# Fitting a minibinder to a phage tail protein

How can a small helical protein cover exposed hydrocarbon while accommodating the acidic side chains beside it? This site on a Lachnospiraceae phage tail protein mixes both: nonpolar groups that tend to avoid water, and carboxylates that are costly to bury without partners.

Target sequence: MGGYYWTTKEGDMWDLIAWKVYGDESRTDLLMGAQENAIFLTTTIFLDGVKIWCPYFDAEDPDTEEELPPWRDVE

Starting binder, 88 residues: NNIPPSLRKMIPVRSLVIIVAGYIRWIQRLLKMDSPEARRIIRINIMMVNENADLAFELMRERGIDDPDTARLLRRMKKYVKKVAASQ

Co-folded model of the target and the binder:
Amino acid sequence: MGGYYWTTKEGDMWDLIAWKVYGDESRTDLLMGAQENAIFLTTTIFLDGVKIWCPYFDAEDPDTEEELPPWRDVE
Amino acid sequence: NNIPPSLRKMIPVRSLVIIVAGYIRWIQRLLKMDSPEARRIIRINIMMVNENADLAFELMRERGIDDPDTARLLRRMKKYVKKVAASQ
Repeated sequence: MGGYYWTTKEGDMWDLIAWKVYGDESRTDLLMGAQENAIFLTTTIFLDGVKIWCPYFDAEDPDTEEELPPWRDVE
Repeated sequence: NNIPPSLRKMIPVRSLVIIVAGYIRWIQRLLKMDSPEARRIIRINIMMVNENADLAFELMRERGIDDPDTARLLRRMKKYVKKVAASQ
């Protein structure tokens, strides 16, 4: 689906990229789930110059429905 | 893990919590799929939850951060993925 490449700066992390791209730091799942970004899945903090695929966000997408955090129920 | 010290200093504990939550949200979606590919990716996400949560605890200790709410949240998130790993 549609999107664009976004270039990291040293010190970027998934939450900061989500904030910069989507205005919502919680949308890291959109970035992490993109096949184009699979090679970066094990990266915690980025160097300068990494190209991250940023899918367009569609609020009507059924997969964007709010889900309750699952860890609240473990204890 | 093998993060250079100069980058390690830049890591906010809050960011590790948020990205750990992100890995878990992706796990939840992958659990709805029934494929060997989804199971492999789930295992990678579980690994990253544990590595980044452990890093968050390490940084809290090193920086003298006393934040029991964050510690409890990280423990709960690690416990959740332990449950997921046991079910795989």

All structures and binding outcomes here are computed predictions, not measurements.

Initially, the binder's helix 2 runs across the site, flanked by its N-terminal region and helix 3, while helix 4 meets the target's C-terminal stretch around Trp71. Each design adds mutations to the best design so far.

## Design 1

Problem: Are p.Ile11Leu and p.Arg25Leu predicted to improve on the starting binder?

Solution: No, they are a large step backward. Ile11, in the loop before helix 2, originally rests against target Met13 and Ile45, while Arg25 in helix 2 grazes target Ser26 and Asp29. The variant cannot be placed reliably, so neither altered branching nor lost charge can be singled out.

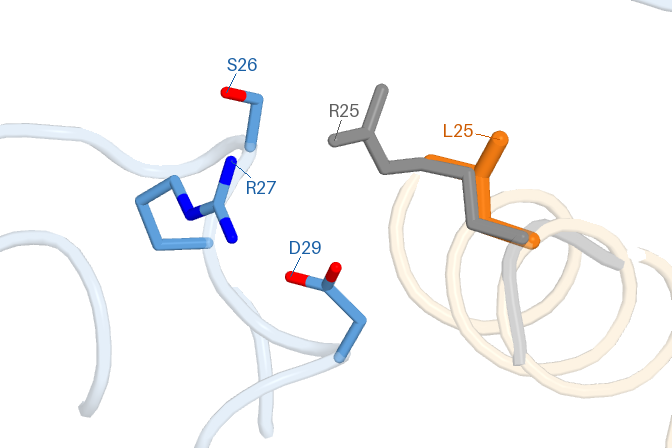
Mutation p.Arg25Leu overlaid on the earlier pose near target Ser26, Arg27 and Asp29, with the old side chain gray, the new orange and the target blue. Here and below, any dashes link polar atoms that lie close in one sampled model; the description keeps to bonds found in a majority of the models.

## Design 2

Problem: What verdict would you give p.Ile11Tyr with p.Arg14Asn?

Solution: Unfavourable; predicted binding falls sharply. Tyrosine adds bulk beside target Met13 and Ile45, and asparagine cannot reproduce the salt bridge from helix 2 to target Glu25. Either could matter, but no dependable bound arrangement emerges.

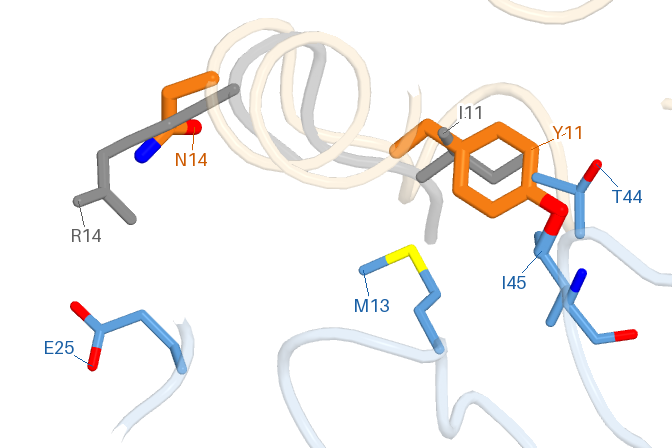
Mutations p.Ile11Tyr and p.Arg14Asn with target Met13, Glu25, Thr44 and Ile45.

## Design 3

Problem: What do p.Ile3Met and p.Arg14Val do to affinity?

Solution: They lower predicted affinity. In the N-terminal loop, Met3 keeps isoleucine's contact with target Ile45 but loses target Thr44. Val14 gives up the bridge to target Glu25. That charge pair may be valuable, although its removal is never tested alone.

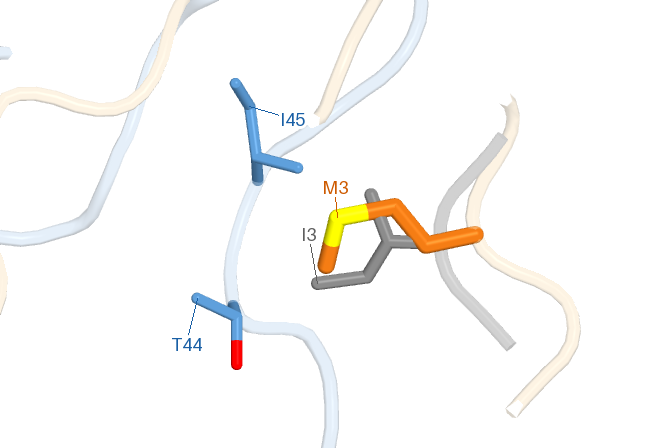
Mutation p.Ile3Met beside target Thr44 and Ile45.

## Design 4

Problem: Is the interaction likely to be reinforced by p.Lys32Ser and p.Arg76Lys?

Solution: No, it is predicted to stay much as it is. Helix 2 loses Lys32's salt bridge to target Glu67, and helix 4 loses Arg76's contacts with target Trp71 and Val74. These interactions appear dispensable. The starting binder remains the best design so far.

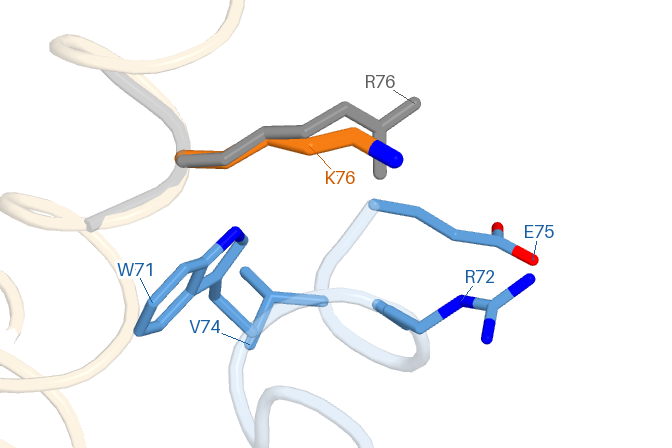
Mutation p.Arg76Lys near target Trp71 and Val74.

## Design 5

Problem: Are p.Ala21Gly and p.Arg76Lys predicted to be an improvement?

Solution: Yes, and both carry forward. Gly21 in helix 2 loses alanine's steady contact with target Trp71, Lys76 touches that ring but no longer target Val74, and binder Ile19 gains target Met13. Removing a methyl might let the helix settle differently, but the contacts do not clearly explain the gain.

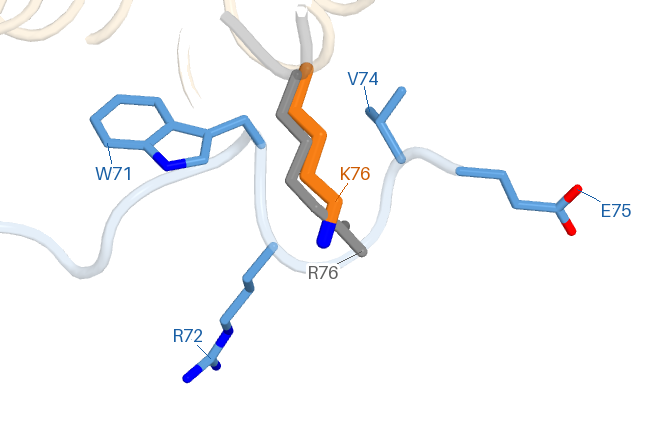
Mutation p.Arg76Lys with target Trp71, Arg72, Val74 and Glu75.

## Design 6

Problem: How would you judge p.Ile19Leu with p.Met48Phe?

Solution: Unfavourable; modelled binding drops steeply. In helix 2, Leu19 retains target Trp14 and Met32 but trades target Met13 and Asp15 for Thr44. In helix 3, Phe48 reaches target Leu41 as well as Thr42. Binder Leu16, Ile18 and Ile44 all lose contacts, suggesting that the new shapes disturb their neighbours' fit.

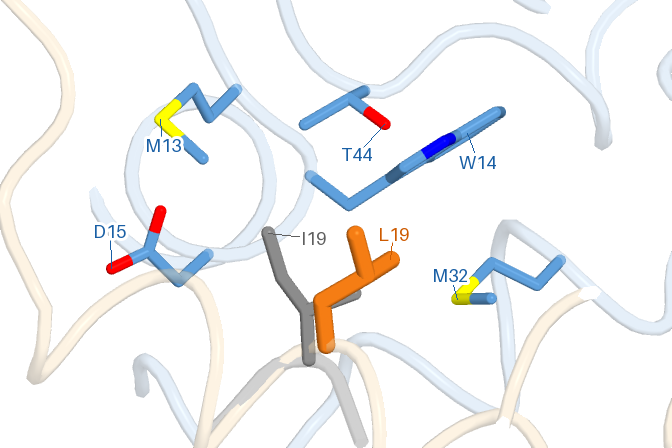
Mutation p.Ile19Leu among target Met13, Trp14, Asp15, Met32 and Thr44.

## Design 7

Problem: What happens to affinity with p.Trp26Tyr and p.Leu73Glu?

Solution: Predicted affinity rises, and both mutations are kept. Where Trp26 in helix 2 met target Gly33, the smaller tyrosine also fits against target Met32 and Leu41. In helix 4, Glu73 replaces a nonpolar contact with a hydrogen bond to target Trp71. Binder Arg25 also settles against target Asp29, and Lys76 hydrogen-bonds to the backbone of target Arg72. Better coverage of the nonpolar patch is a plausible cause, though either mutation could contribute.

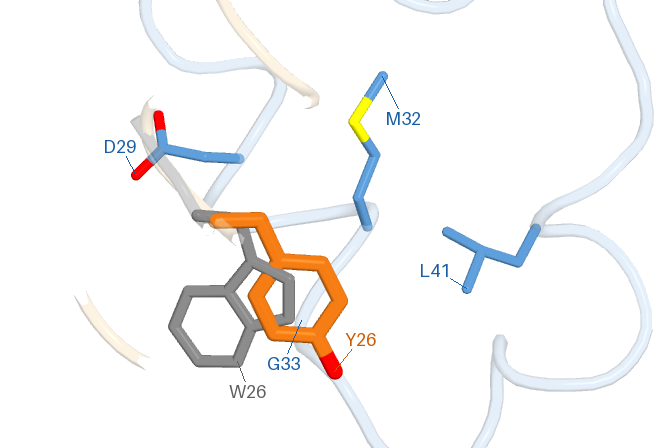
Mutation p.Trp26Tyr beside target Met32, Gly33 and Leu41.

## Design 8

Problem: Are p.Gly22Ala and p.Pro36Glu likely to strengthen the interaction?

Solution: No, the prediction stays about level, and neither is kept. Ala22 in helix 2 presses against target Thr28, Asp29 and Met32, which glycine only skimmed. Position 36 in helix 3 stays off the interface. Extra contact need not mean tighter predicted binding.

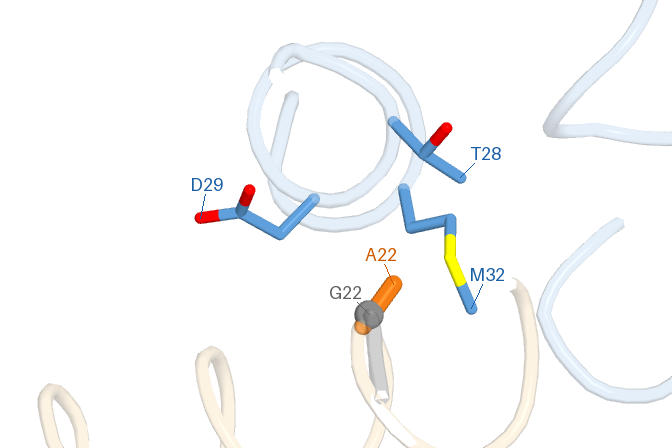
Mutation p.Gly22Ala facing target Thr28, Asp29 and Met32.

## Design 9

Problem: Are p.Gly21Ala and p.Lys76Arg predicted to beat the best design so far?

Solution: No, the two are roughly equal, so Gly21 and Lys76 stay. Both restored residues lean on target Trp71, and the backbone bond to target Arg72 disappears. Undoing design 5 now costs little, suggesting that its benefit depends on the surrounding sequence.

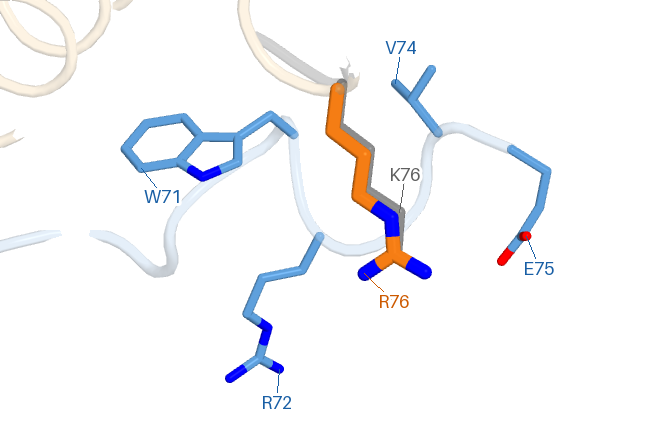
Mutation p.Lys76Arg near target Trp71 and Arg72.

## Design 10

Problem: What is your verdict on p.Ile19Asp with p.Gly21Ala?

Solution: Strongly unfavourable for predicted binding. No trustworthy complex emerges, but Ile19 previously lay against target Met13, Trp14 and Asp15. Aspartate would put a negative charge beside nonpolar groups and another carboxylate. It is the likelier culprit, since Ala21 near target Trp71 is tolerated in design 9.

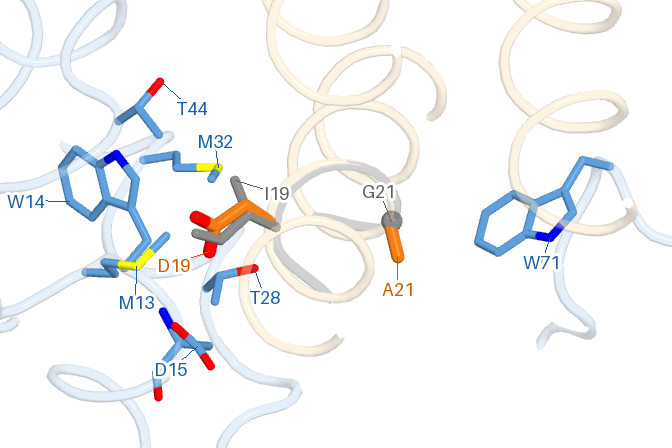
Mutations p.Ile19Asp and p.Gly21Ala overlaid on the earlier pose, with target Met13, Trp14, Asp15 and Trp71.

## Design 11

Problem: How do p.Lys32Leu and p.Met47Ile affect affinity?

Solution: Computed affinity holds steady, and neither is adopted. Lys32 only brushes target Glu67, as Met47 in helix 3 does target Thr42. Their replacements make no lasting contact, so there was probably little to lose.

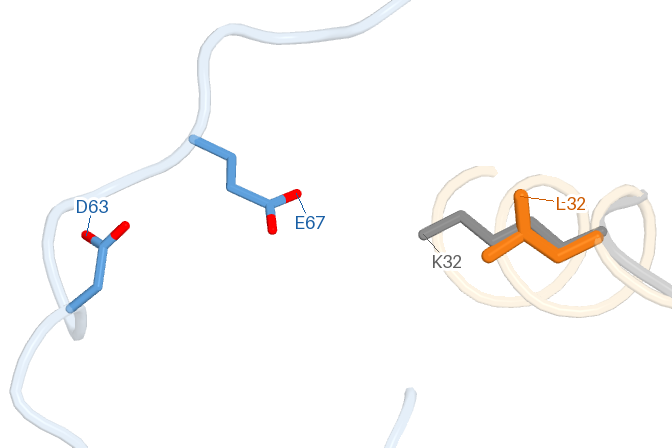
Mutation p.Lys32Leu with target Asp63 and Glu67.

## Design 12

Problem: Should p.Asn45Lys and p.Lys76Arg reinforce the interaction?

Solution: No, they are predicted to undermine it. Arg76 exchanges the bond to target Arg72 for contacts with target Trp71 and Val74. Lys45 in helix 3 engages target Leu41, which asparagine hardly reached, and hydrogen-bonds to its backbone. Meanwhile, binder Tyr23 loses its own bond to that backbone, and both Tyr23 and Tyr26 lose contact with the leucine. Lysine seems to displace better partners.

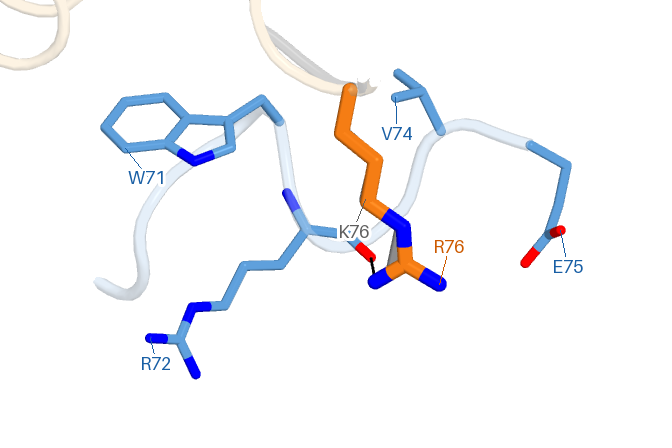
Mutation p.Lys76Arg alongside target Trp71, Arg72 and Val74.

## Design 13

Problem: Is a binder with p.Ile19Trp and p.Arg25His predicted to do better?

Solution: No, it does far worse. Trp19 hydrogen-bonds to target Asp15 and reaches target Thr44, but leaves target Trp14. His25 still touches target Asp29, yet lacks arginine's salt bridge to it and backbone bond to target Ser26. Binder Ile3, Leu7 and Ile11 also shed contacts, perhaps because the bulky indole shifts the N-terminal region.

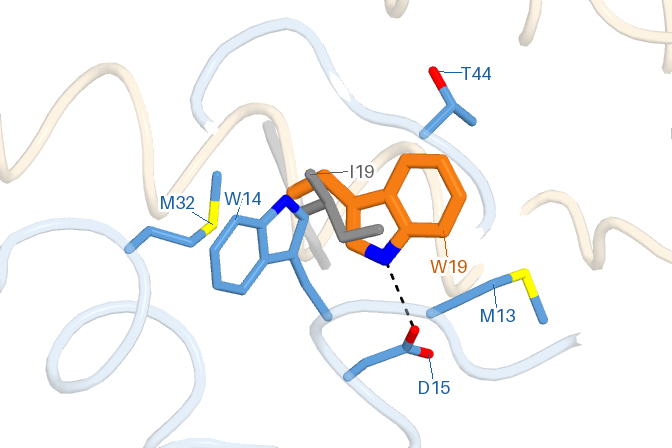
Mutation p.Ile19Trp among target Met13, Trp14, Asp15 and Thr44.

## Design 14

Problem: How would you rate p.Pro12Ser with p.Gln28Glu?

Solution: Neutral; predicted binding is flat, and neither carries forward. Loop position 12 remains at the fringe of target Met13. In helix 2, Glu28 meets target Pro70 just as the similarly shaped glutamine does.

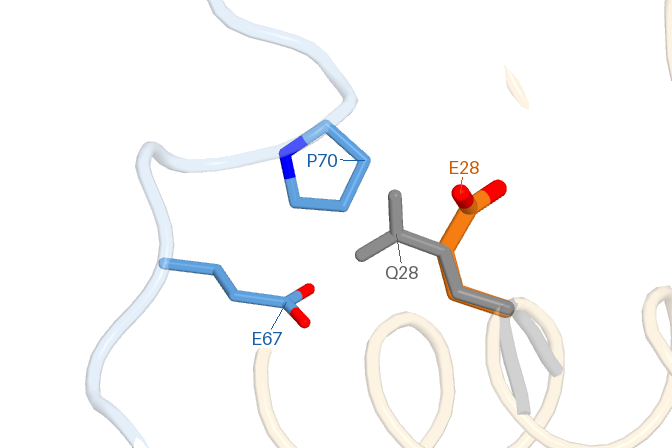
Mutation p.Gln28Glu near target Glu67 and Pro70.

## Design 15

Problem: What do p.Ile18Thr and p.Lys76Arg do to affinity?

Solution: Nothing meaningful in the prediction, so both are dropped. Thr18 in helix 2 preserves isoleucine's contacts with target Asp15 and Glu25, acidic neighbours that plausibly tolerate a hydroxyl. Arg76 trades the bond to target Arg72 for contact with target Val74 and a salt bridge to target Glu75.

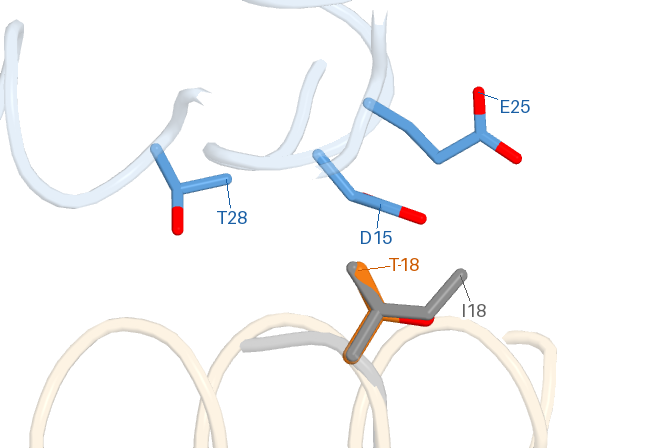
Mutation p.Ile18Thr with target Asp15, Glu25 and Thr28.

## Design 16

Problem: Is the interaction likely to be strengthened by p.Met10Leu and p.Gly22Ser?

Solution: No, modelled binding is about unchanged, and neither stays. Leu10 in helix 1 loses methionine's contact with target Gly11. Ser22 meets target Met32 and hydrogen-bonds to target Asp29, but binder Arg29 loses its bridge to that aspartate, and Tyr26 leaves target Leu41. Gains and losses may cancel.

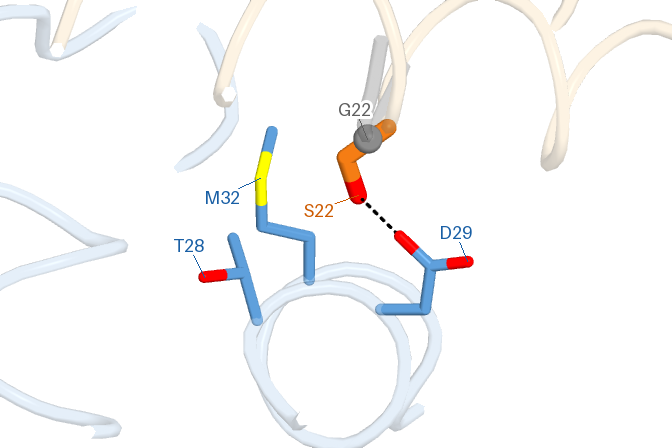
Mutation p.Gly22Ser facing target Thr28, Asp29 and Met32.

## Design 17

Problem: Are p.Ile19Thr and p.Lys76Arg predicted to improve on the best design so far?

Solution: No, the result is roughly equal, and neither is kept. Thr19 retains target Trp14 while losing target Met13 and Asp15. Arg76 leaves target Arg72, touching target Trp71 and pairing with Glu75 instead. Unlike leucine, aspartate and tryptophan, threonine shares isoleucine's branching at the beta carbon, which may explain why it is tolerated.

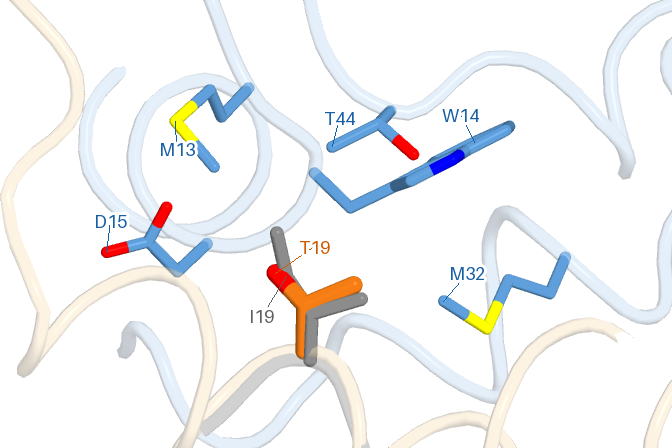
Mutation p.Ile19Thr beside target Met13, Trp14 and Asp15.

## Design 18

Problem: What verdict would you give p.Leu16Val with p.Tyr23Val?

Solution: Unfavourable; predicted binding falls a long way. Both helix 2 side chains shrink. Val16 no longer reaches target Met13, while Val23 scarcely meets target Met32 and Leu41 and has no hydroxyl for the latter's backbone. Reach probably matters, though the two losses cannot be separated.

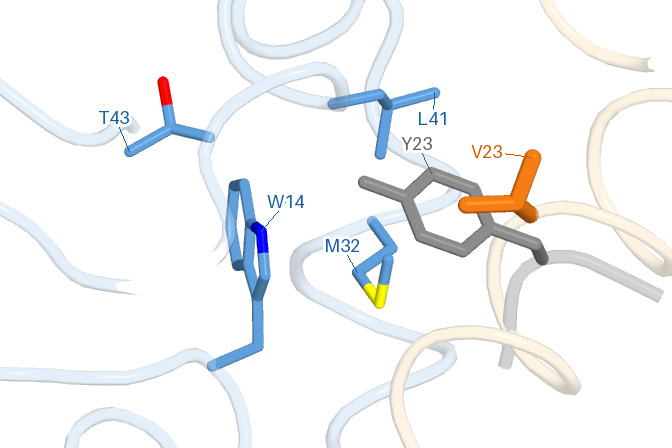
Mutation p.Tyr23Val with target Trp14, Met32, Leu41 and Thr43.

## Design 19

Problem: How does affinity respond to p.Ile41Leu and p.Glu73Pro?

Solution: Predicted affinity rises, and both are kept. Binder position 41, in helix 3, only grazes the target's own Leu41 before and after. Pro73 gives up the hydrogen bond to target Trp71, and binder Lys76 and Lys79 release target Arg72 and Glu75. Proline may reshape helix 4, but these lost contacts do not explain the improvement.

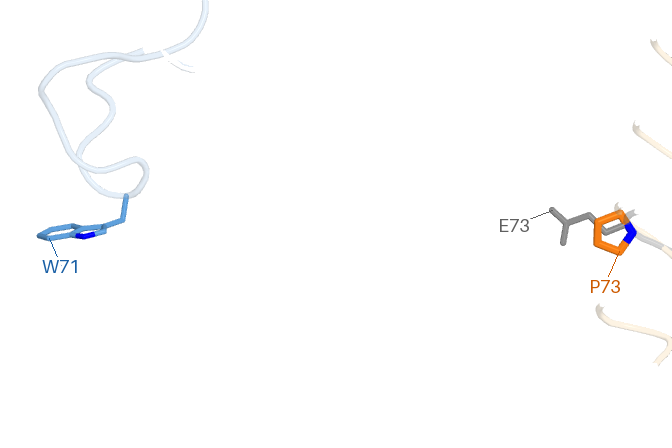
Mutation p.Glu73Pro near target Trp71.

## What this target wants

Design 19 is the best overall and is predicted to bind far better than the start. It carries p.Ala21Gly, p.Trp26Tyr, p.Ile41Leu, p.Leu73Pro and p.Arg76Lys.

Final sequence: NNIPPSLRKMIPVRSLVIIVGGYIRYIQRLLKMDSPEARRLIRINIMMVNENADLAFELMRERGIDDPDTARPLRKMKKYVKKVAASQ

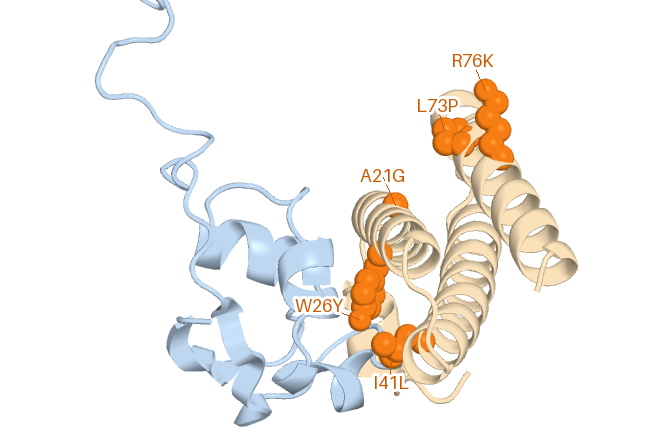
The final complex, with the target pale blue, the binder pale orange and side chains that differ from the start as orange spheres.

The predictions favour an interface centred on helix 2, although paired mutations make individual preferences tentative. Position 19 suits a compact, beta-branched residue against target Trp14. Tyr23 and Tyr26 cover target Met32 and Leu41 with aromatic rings, and Tyr23 adds a backbone hydrogen bond. Nonpolar Ile3, Leu7, Ile11 and Leu16 cover the patch around target Met13 and Ile45. From helix 3, Ile44, Met48 and Asn52 meet target Leu41, Thr42 and Thr44.

The favoured designs also give the target's acids polar partners: Arg14 for target Glu25, Ser15 for target Asp15, and Arg25 and Arg29 for target Asp29. Steady contact with the target's C-terminal stretch appears optional.

The predictions argue against charge or bulk at position 19, shortening positions 16 and 23 together, removing Arg14 or Arg25, and adding contacts that displace the tyrosines from target Leu41.